# A nanobody against the HTH-type transcriptional repressor of iron proteins A

An arginine stands out from a largely hydrophobic helical surface on our target, the HTH-type transcriptional repressor of iron proteins A from Gammaproteobacteria. The binder is a nanobody, with three variable loops (CDRs) on a framework. All structures and changes in binding described here are computed, and none is measured.

Target sequence, possibly a single domain: MLQVSPLLHQLLLSACQLPLLYHEDGHDGALIELVLHELKAASPLPMFTPLPQSAPLVALCSDFLRQPDIHSTPEQWAARLNKSARTFHRLFRQQTGMAFRDWRQQACVMYALTALREGRTITDVALSLGYEHPAAFTSMFRKTIGQAPTAFVRQMNGGPV

Starting nanobody: QVQLQESGGGSVQAGGSLRLSCVASGSIFRILIMDWYRQAPGKQRELVAGILSSGRTSYGDFVKGRFTISRDNAKNTVYLQMDSLKPEDTAVYYCAAFALSRSGGFSYYWGHGTQVTVSS

Computed backbone of the complex, before any changes:
């Protein structure tokens, strides 16, 4: 008998907008399976790079997404907002659901996917993101996507069939 | 795991319009990119338009504002509105997606293609 994960529990709470239903004894797997099927059928796919809600943070995120830089620091962002680094980390996580470093990495990956799809070389993309060596970019990309940038390009160029 | 199905292709006179649709189905956990590519006989396949999960769009240089990509996230569907069509736009149009299946890793998935023919 499989238990419901904490993540799935949060999806149930978000999707239904209802009081949490607990089966303290854990005996009604059929009910859980029905809710899971309805969630999968109705829920939108999660966003990869969620955006914040406040105007100053939205502006910084939007500007960053146009040309991401892996070396951009939370101290730089905090200074632009006239906040301490501690306050910036808290607000960023609160509004996006992600730590800044993780969000920055995912933003760089999304830029890389776009640039590679448009025909730019792996080396050029790595340099434009601030990597001095393509190997570091490849490592970051593989960690995030689960495959090397060369594998992504190969699949894209392979086409239908 | 993930299947893509195009529709809306056909024949039209130059200056006309067509709207292509592509539905993604199967065991989908996350879609990062949905694209339209085209390939004319004897030519290399080229990117027409793409849309990221963020909603950000991109277009091939040859589009010059004539085409618009959009999506319906609730239906896992992407659309390509093609206006001011030219004979040079004659090609097979393919939907593609870079997606994470529920049981696997990220992969590029391809549709079967839909023919667009623009006559003089």
């Amino acid at each position: 008998m499989l238990q419901v994960s904490p993540l799935l529990h949060q999806l149930l709470l978000s999707a239904c907008q209802l009081p949490l239903l607990y089966h303290e004894d854990g005996h009604d797997g059929a009910l859980i399976e029905l809710v899971l099927h309805e969630l999968k059928a109705a829920s939108p796919l999660p966003m990869f790079t969620p955006l914040p809600q406040s105007a100053p943070l939205v502006a910084l995120c939007s500007d960053f997404l146009r040309q991401p830089d892996i070396h951009s620091t939370p101290e730089q962002w905090a200074a632009r907002l006239n906040k301490s680094a501690r306050t910036f980390h808290r607000l960023f996580r609160q509004q996006t659901g992600m730590a800044f470093r993780d969000w920055r990495q995912q933003a760089c990956v999304m830029y890389a996917l776009t640039a590679l799809r448009e025909g730019r070389t792996i080396t050029d993309v790595a340099l434009s993101l601030g990597y001095e060596h393509p190997a570091a970019f490849t490592s970051m990309f593989r960690k995030t996507i689960g495959q090397a940038p060369t594998a992504f390009v190969r699949q894209m160029n392979g086409g239908p069939v | 795991q993930v299947q893509l199905q195009e529709s809306g292709g056909g024949s039209v006179q130059a200056g006309g319009s067509l709207r292509l649709s592509c539905v993604a189905s199967g065991s989908i956990f996350r879609i990062l990119i949905m694209d339209w590519y085209r390939q004319a006989p004897g030519k290399q396949r080229e990117l027409v338009a793409g849309i990221l999960s963020s909603g950000r769009t991109s277009y091939g240089d040859f589009v010059k504002g004539r085409f618009t990509i959009s999506r319906d996230n609730a239906k896992n569907t992407v659309y390509l509105q093609m206006d001011s069509l030219k004979p040079e736009d004659t090609a097979v149009y393919y939907c593609a997606a870079f997606a994470l299946s529920r049981s696997g890793g990220f992969s590029y998935y391809w549709g079967h293609g839909t023919q667009v023919t623009v006559s003089s």

Numbering is sequential along each chain, without an antibody scheme. Every swap is in the binder, and each mutant is compared with the parent, the best design so far.

## Around the target's Phe152 and Arg117

The predicted effect of Y108E on affinity is strongly detrimental. In the parent, CDR3's Tyr108 rests against the target's Phe152, Gln155 and Met156, and its backbone hydrogen-bonds to Gln155. The mutant has no reliable pose, plausibly because a charged glutamate cannot replace a ring on this mostly nonpolar patch.

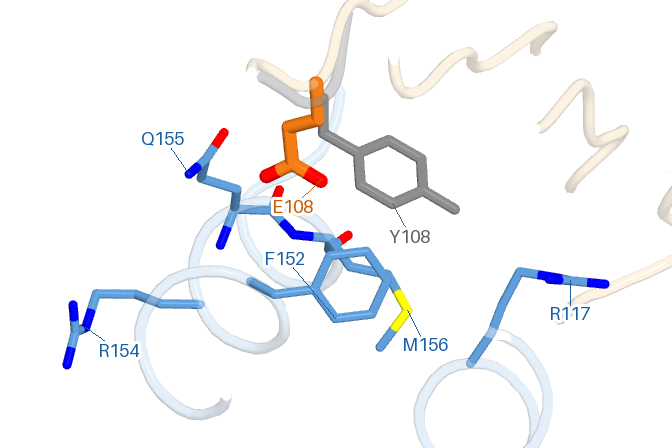
Y108E on the parent's pose near the target's Phe152, Gln155 and Met156, with the old side chain gray, the new one orange and target residues blue. Only one of the repeated predictions is pictured each time, with dashes for its possible hydrogen bonds; the text goes by what most predictions agree on, which may be fewer bonds.

For the binder carrying Y108T, predicted association is heavily disfavored relative to the parent. Again the model cannot place the binder with confidence. Threonine is uncharged, so the common problem is probably the loss of tyrosine's broad face.

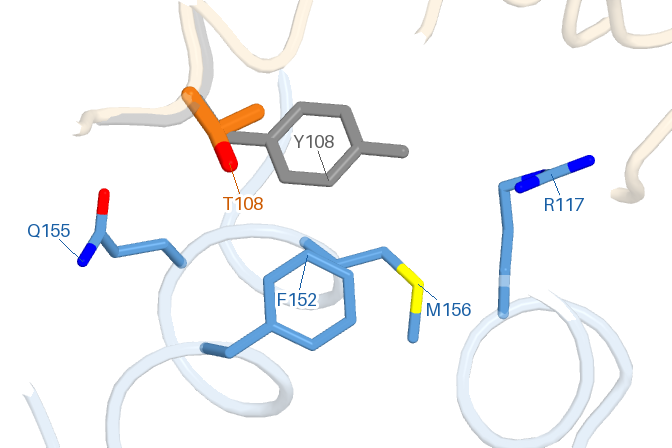
Y108T on the parent's pose, beside the target's Phe152, Gln155 and Met156.

Consider S58V, which neither raises nor lowers predicted affinity appreciably. Ser58 in CDR2 hydrogen-bonds to the target's Arg117, whereas valine, lacking a hydroxyl, leans on the target's Glu118. The two contacts may be worth about the same, and the parent stays.

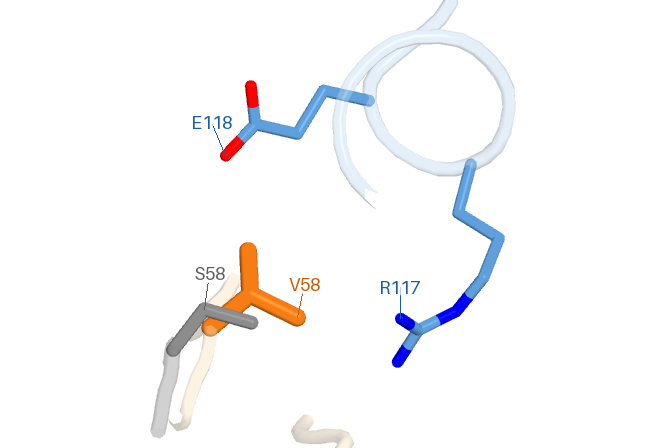
S58V with the target's Arg117 and Glu118.

The verdict on D35W is greatly reduced binding in the model. Asp35, assigned here to CDR1, lies against the target's Arg117 and forms a salt bridge with it. Tryptophan removes the negative charge and adds considerable bulk, and either could explain why no dependable pose emerges.

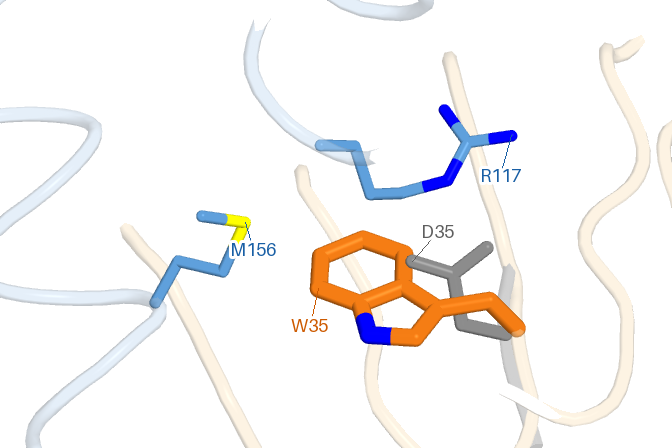
D35W on the parent's pose, with the target's Arg117 and Met156.

The S54T mutant is predicted to bind about as strongly as the parent. CDR2's Ser54 only grazes the target's Met47, and threonine makes no lasting contact. Little seems to be at stake in this exchange, so serine remains.

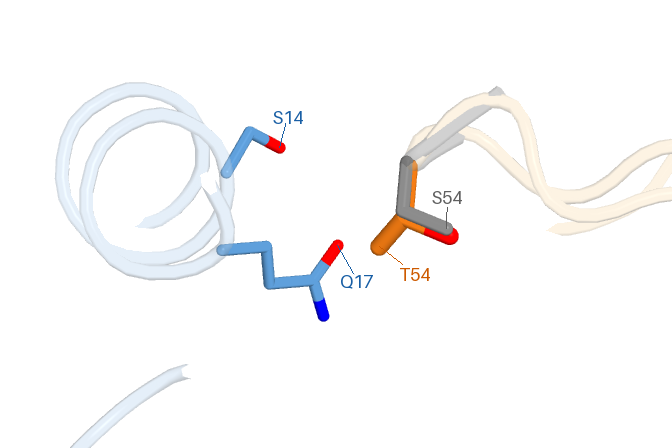
S54T with the target's Ser14 and Gln17, the parent overlaid on the mutant's pose.

Carrying G50R, S107D and Y108R together, the binder is severely impaired in predicted binding. Its placement becomes uncertain. In the parent, Gly50 in CDR2 brushes the target's Arg117, and Ser107 in CDR3 brushes its Gln155. An arginine at 50 might repel Arg117, and the Tyr108 ring is lost once more, but we cannot apportion the damage among three swaps.

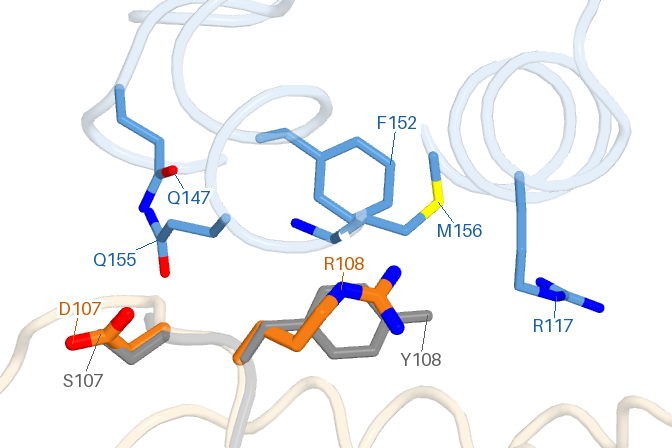
Y108R and S107D on the parent's pose, near the target's Gln147, Phe152, Gln155 and Met156.

## The target's Leu45 loop and Met110 helix

The computed effect of R30F on affinity is beneficial. CDR1's Arg30 lies against the target's Phe48, while the new phenylalanine meets its Leu45 and Met47. The pose shifts, and the binder's Leu32 gains contact with the target's Leu113. An aromatic ring probably suits this greasy loop better than a charged group does. This mutant becomes the parent.

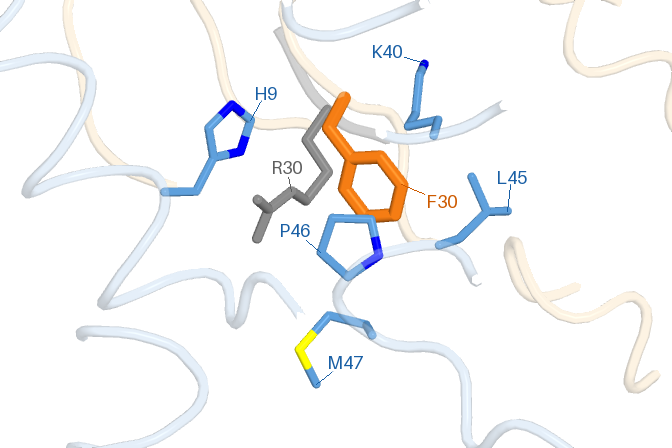
R30F near the target's Leu45, Pro46 and Met47, the earlier binder overlaid on the mutant's pose.

With R102L, predicted association is on par with the parent. The pose moves, but neither arginine nor leucine at this CDR3 position touches the target consistently, which may explain the indifference. The swap is not kept.

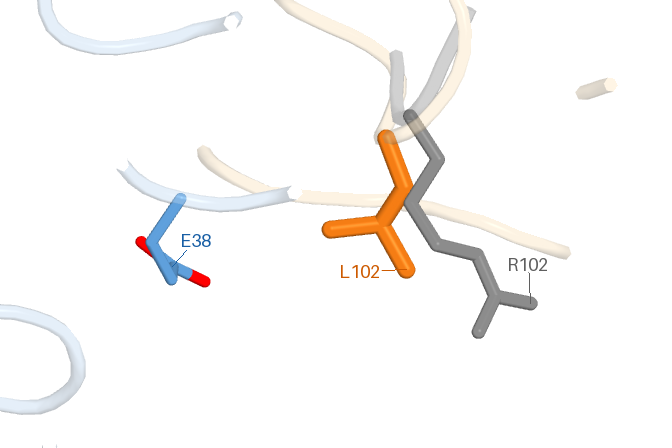
R102L with the target's Glu38, the parent overlaid on the mutant's pose.

Now take L32Y, which sharply lowers predicted affinity. CDR1's Leu32 nestles among the target's Met47, Met110 and Leu113, where loop meets helix. The mutant yields no trustworthy pose. Tyrosine is likely too large for this spot, or its hydroxyl too polar.

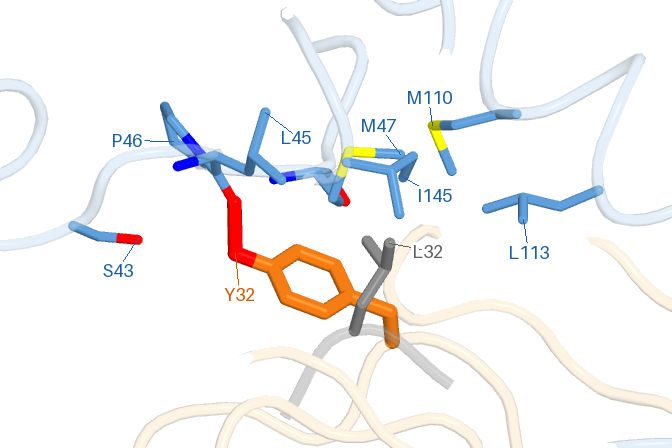
L32Y among the target's Leu45, Met47, Met110 and Leu113.

The verdict on S53N is essentially unchanged predicted binding. Ser53 in CDR2 skims the target's Leu45, Met47 and Met110. After a shift in pose, asparagine skims Met47, Phe48 and Met110. One set of glancing contacts replaces another, and the parent stands.

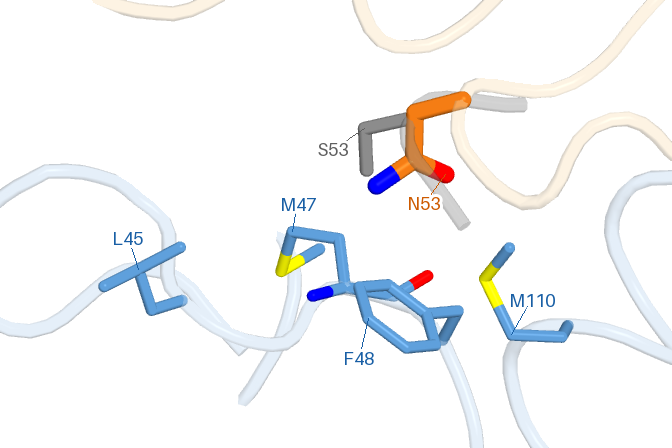
S53N beside the target's Leu45, Met47, Phe48 and Met110.

The L52G mutant is expected to bind more weakly than the parent. CDR2's Leu52 packs against the target's Met110, and glycine has no side chain to do so. The pose shifts, separating the binder's Phe30 from the target's Met47 and the binder's Ile33 from the target's Phe152. A hydrophobic side chain here may help seat CDR1 as well.

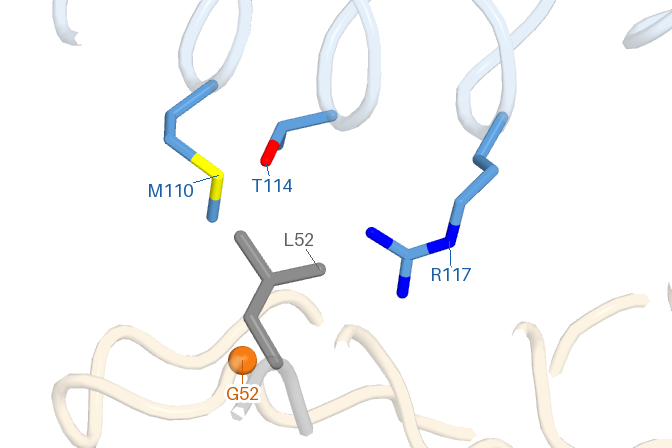
L52G with the target's Met110, Thr114 and Arg117.

Carrying I33E, the binder is greatly impaired in modelled binding. CDR1's Ile33 touches the target's Arg117 and Phe152. Glutamate might seem a natural partner for arginine, yet the mutant has no convincing pose. Burying a charge beside Phe152 probably costs too much, especially when the binder's Asp35 already pairs with Arg117.

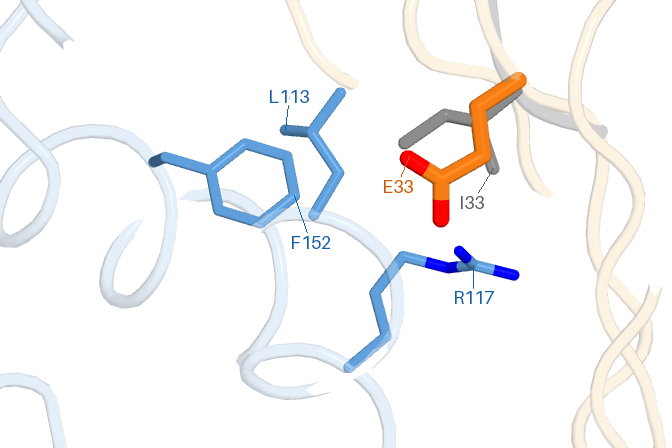
I33E on the parent's pose, with the target's Leu113, Arg117 and Phe152.

## The CDRs across the loop and helices

The predicted effect of F106Y on affinity is favorable. In the current parent, CDR3's Phe106 makes only a backbone hydrogen bond to the target's Gln147. Tyrosine keeps that bond, packs against the target's Pro44, Leu45 and Ile145, and hydrogen-bonds to the Leu45 backbone. The added hydroxyl presumably anchors the ring. Elsewhere, the binder's Phe29 gains the target's Pro46, while the binder's Leu32 loses the target's Met110. This mutant is the new parent.

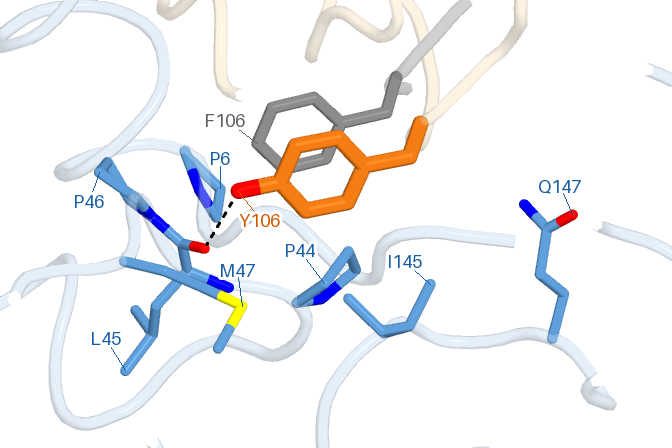
F106Y with the target's Pro44, Leu45, Ile145 and Gln147.

For the binder carrying I33L, L52I and S54N, predicted association is favored over the parent. Where Ile33 touches the target's Leu113, Arg117 and Phe152, leucine keeps only Phe152. Isoleucine at 52 extends that position's contact from the target's Met110 to Leu113 and Thr114. Ser54 hardly reaches the target's Thr49 and Met110, but asparagine hydrogen-bonds to the first and packs against the second, perhaps through a reach that threonine also lacks.

The binder's Asp35 and framework Leu47 also gain packing against the target's Arg117, and the binder's Arg56 against the target's Tyr111. A closer CDR2 fit is a plausible explanation, although no single swap can take the credit. All three pass into the parent.

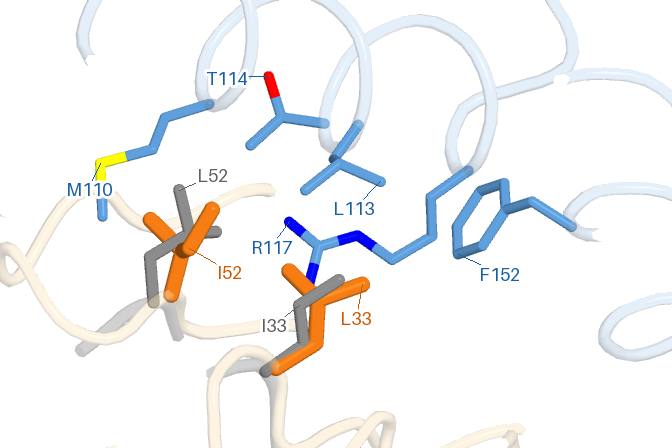
L52I and I33L with the target's Met110, Leu113, Thr114, Arg117 and Phe152.

Consider F29L, which leaves predicted affinity about level. Phe29 in CDR1 touches the target's Leu2 and Pro46, whereas leucine holds no steady contact. The contacts do not explain why this loss costs so little. Phenylalanine stays.

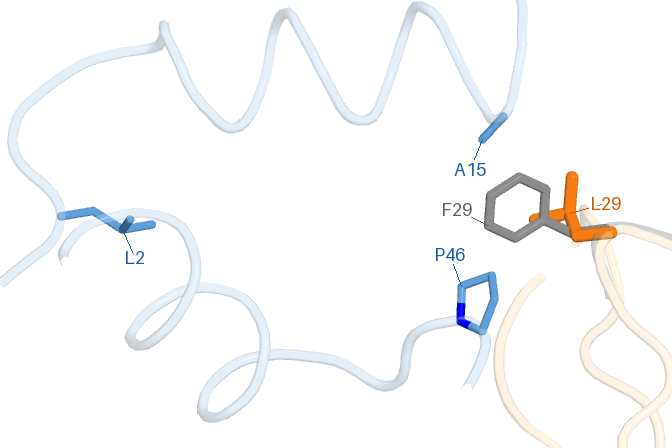
F29L with the target's Leu2, Ala15 and Pro46.

The verdict on I51V is little change in computed binding. Both residues at this CDR2 position make only marginal contact with the target's Arg117, so the missing methyl group probably matters little. The parent is retained.

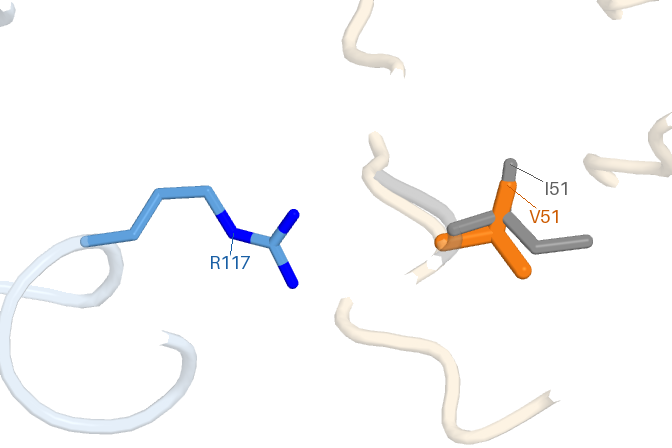
I51V beside the target's Arg117.

## The whole interface

The best design carries R30F, I33L, L52I, S54N and F106Y. It has a confidently modelled interface and is predicted to bind far better than the starting nanobody.

Final sequence: QVQLQESGGGSVQAGGSLRLSCVASGSIFFILLMDWYRQAPGKQRELVAGIISNGRTSYGDFVKGRFTISRDNAKNTVYLQMDSLKPEDTAVYYCAAFALSRSGGYSYYWGHGTQVTVSS

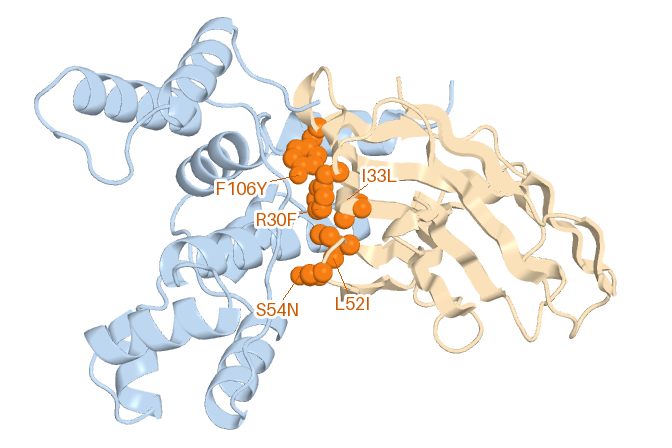
The final complex, with the target pale blue, the binder pale orange and side chains that differ from the start as orange spheres.

For this target, the predictions favor well-fitted hydrophobic side chains with a few polar anchors. On the helices, they favor the binder's Tyr108 over the target's Phe152, Gln155 and Met156, an aliphatic residue at binder position 33 against Phe152, and another at 52 against Met110. The target's Arg117 is well served by the binder's small, acidic Asp35.

Along the target loop from Pro44 to Thr49, the predictions favor the binder's Phe30, Leu32 and Tyr106, whose hydroxyl can reach the target backbone. The binder's Asn54 adds a hydrogen bond, though its separate value is unknown.

Binder positions 29, 51, 53, 58 and 102 tolerate the swaps tried, without predicted gain. The changes to avoid are losing the ring at 108, introducing an acid at 33, placing bulky aromatics at 32 or 35, and removing the side chain at 52.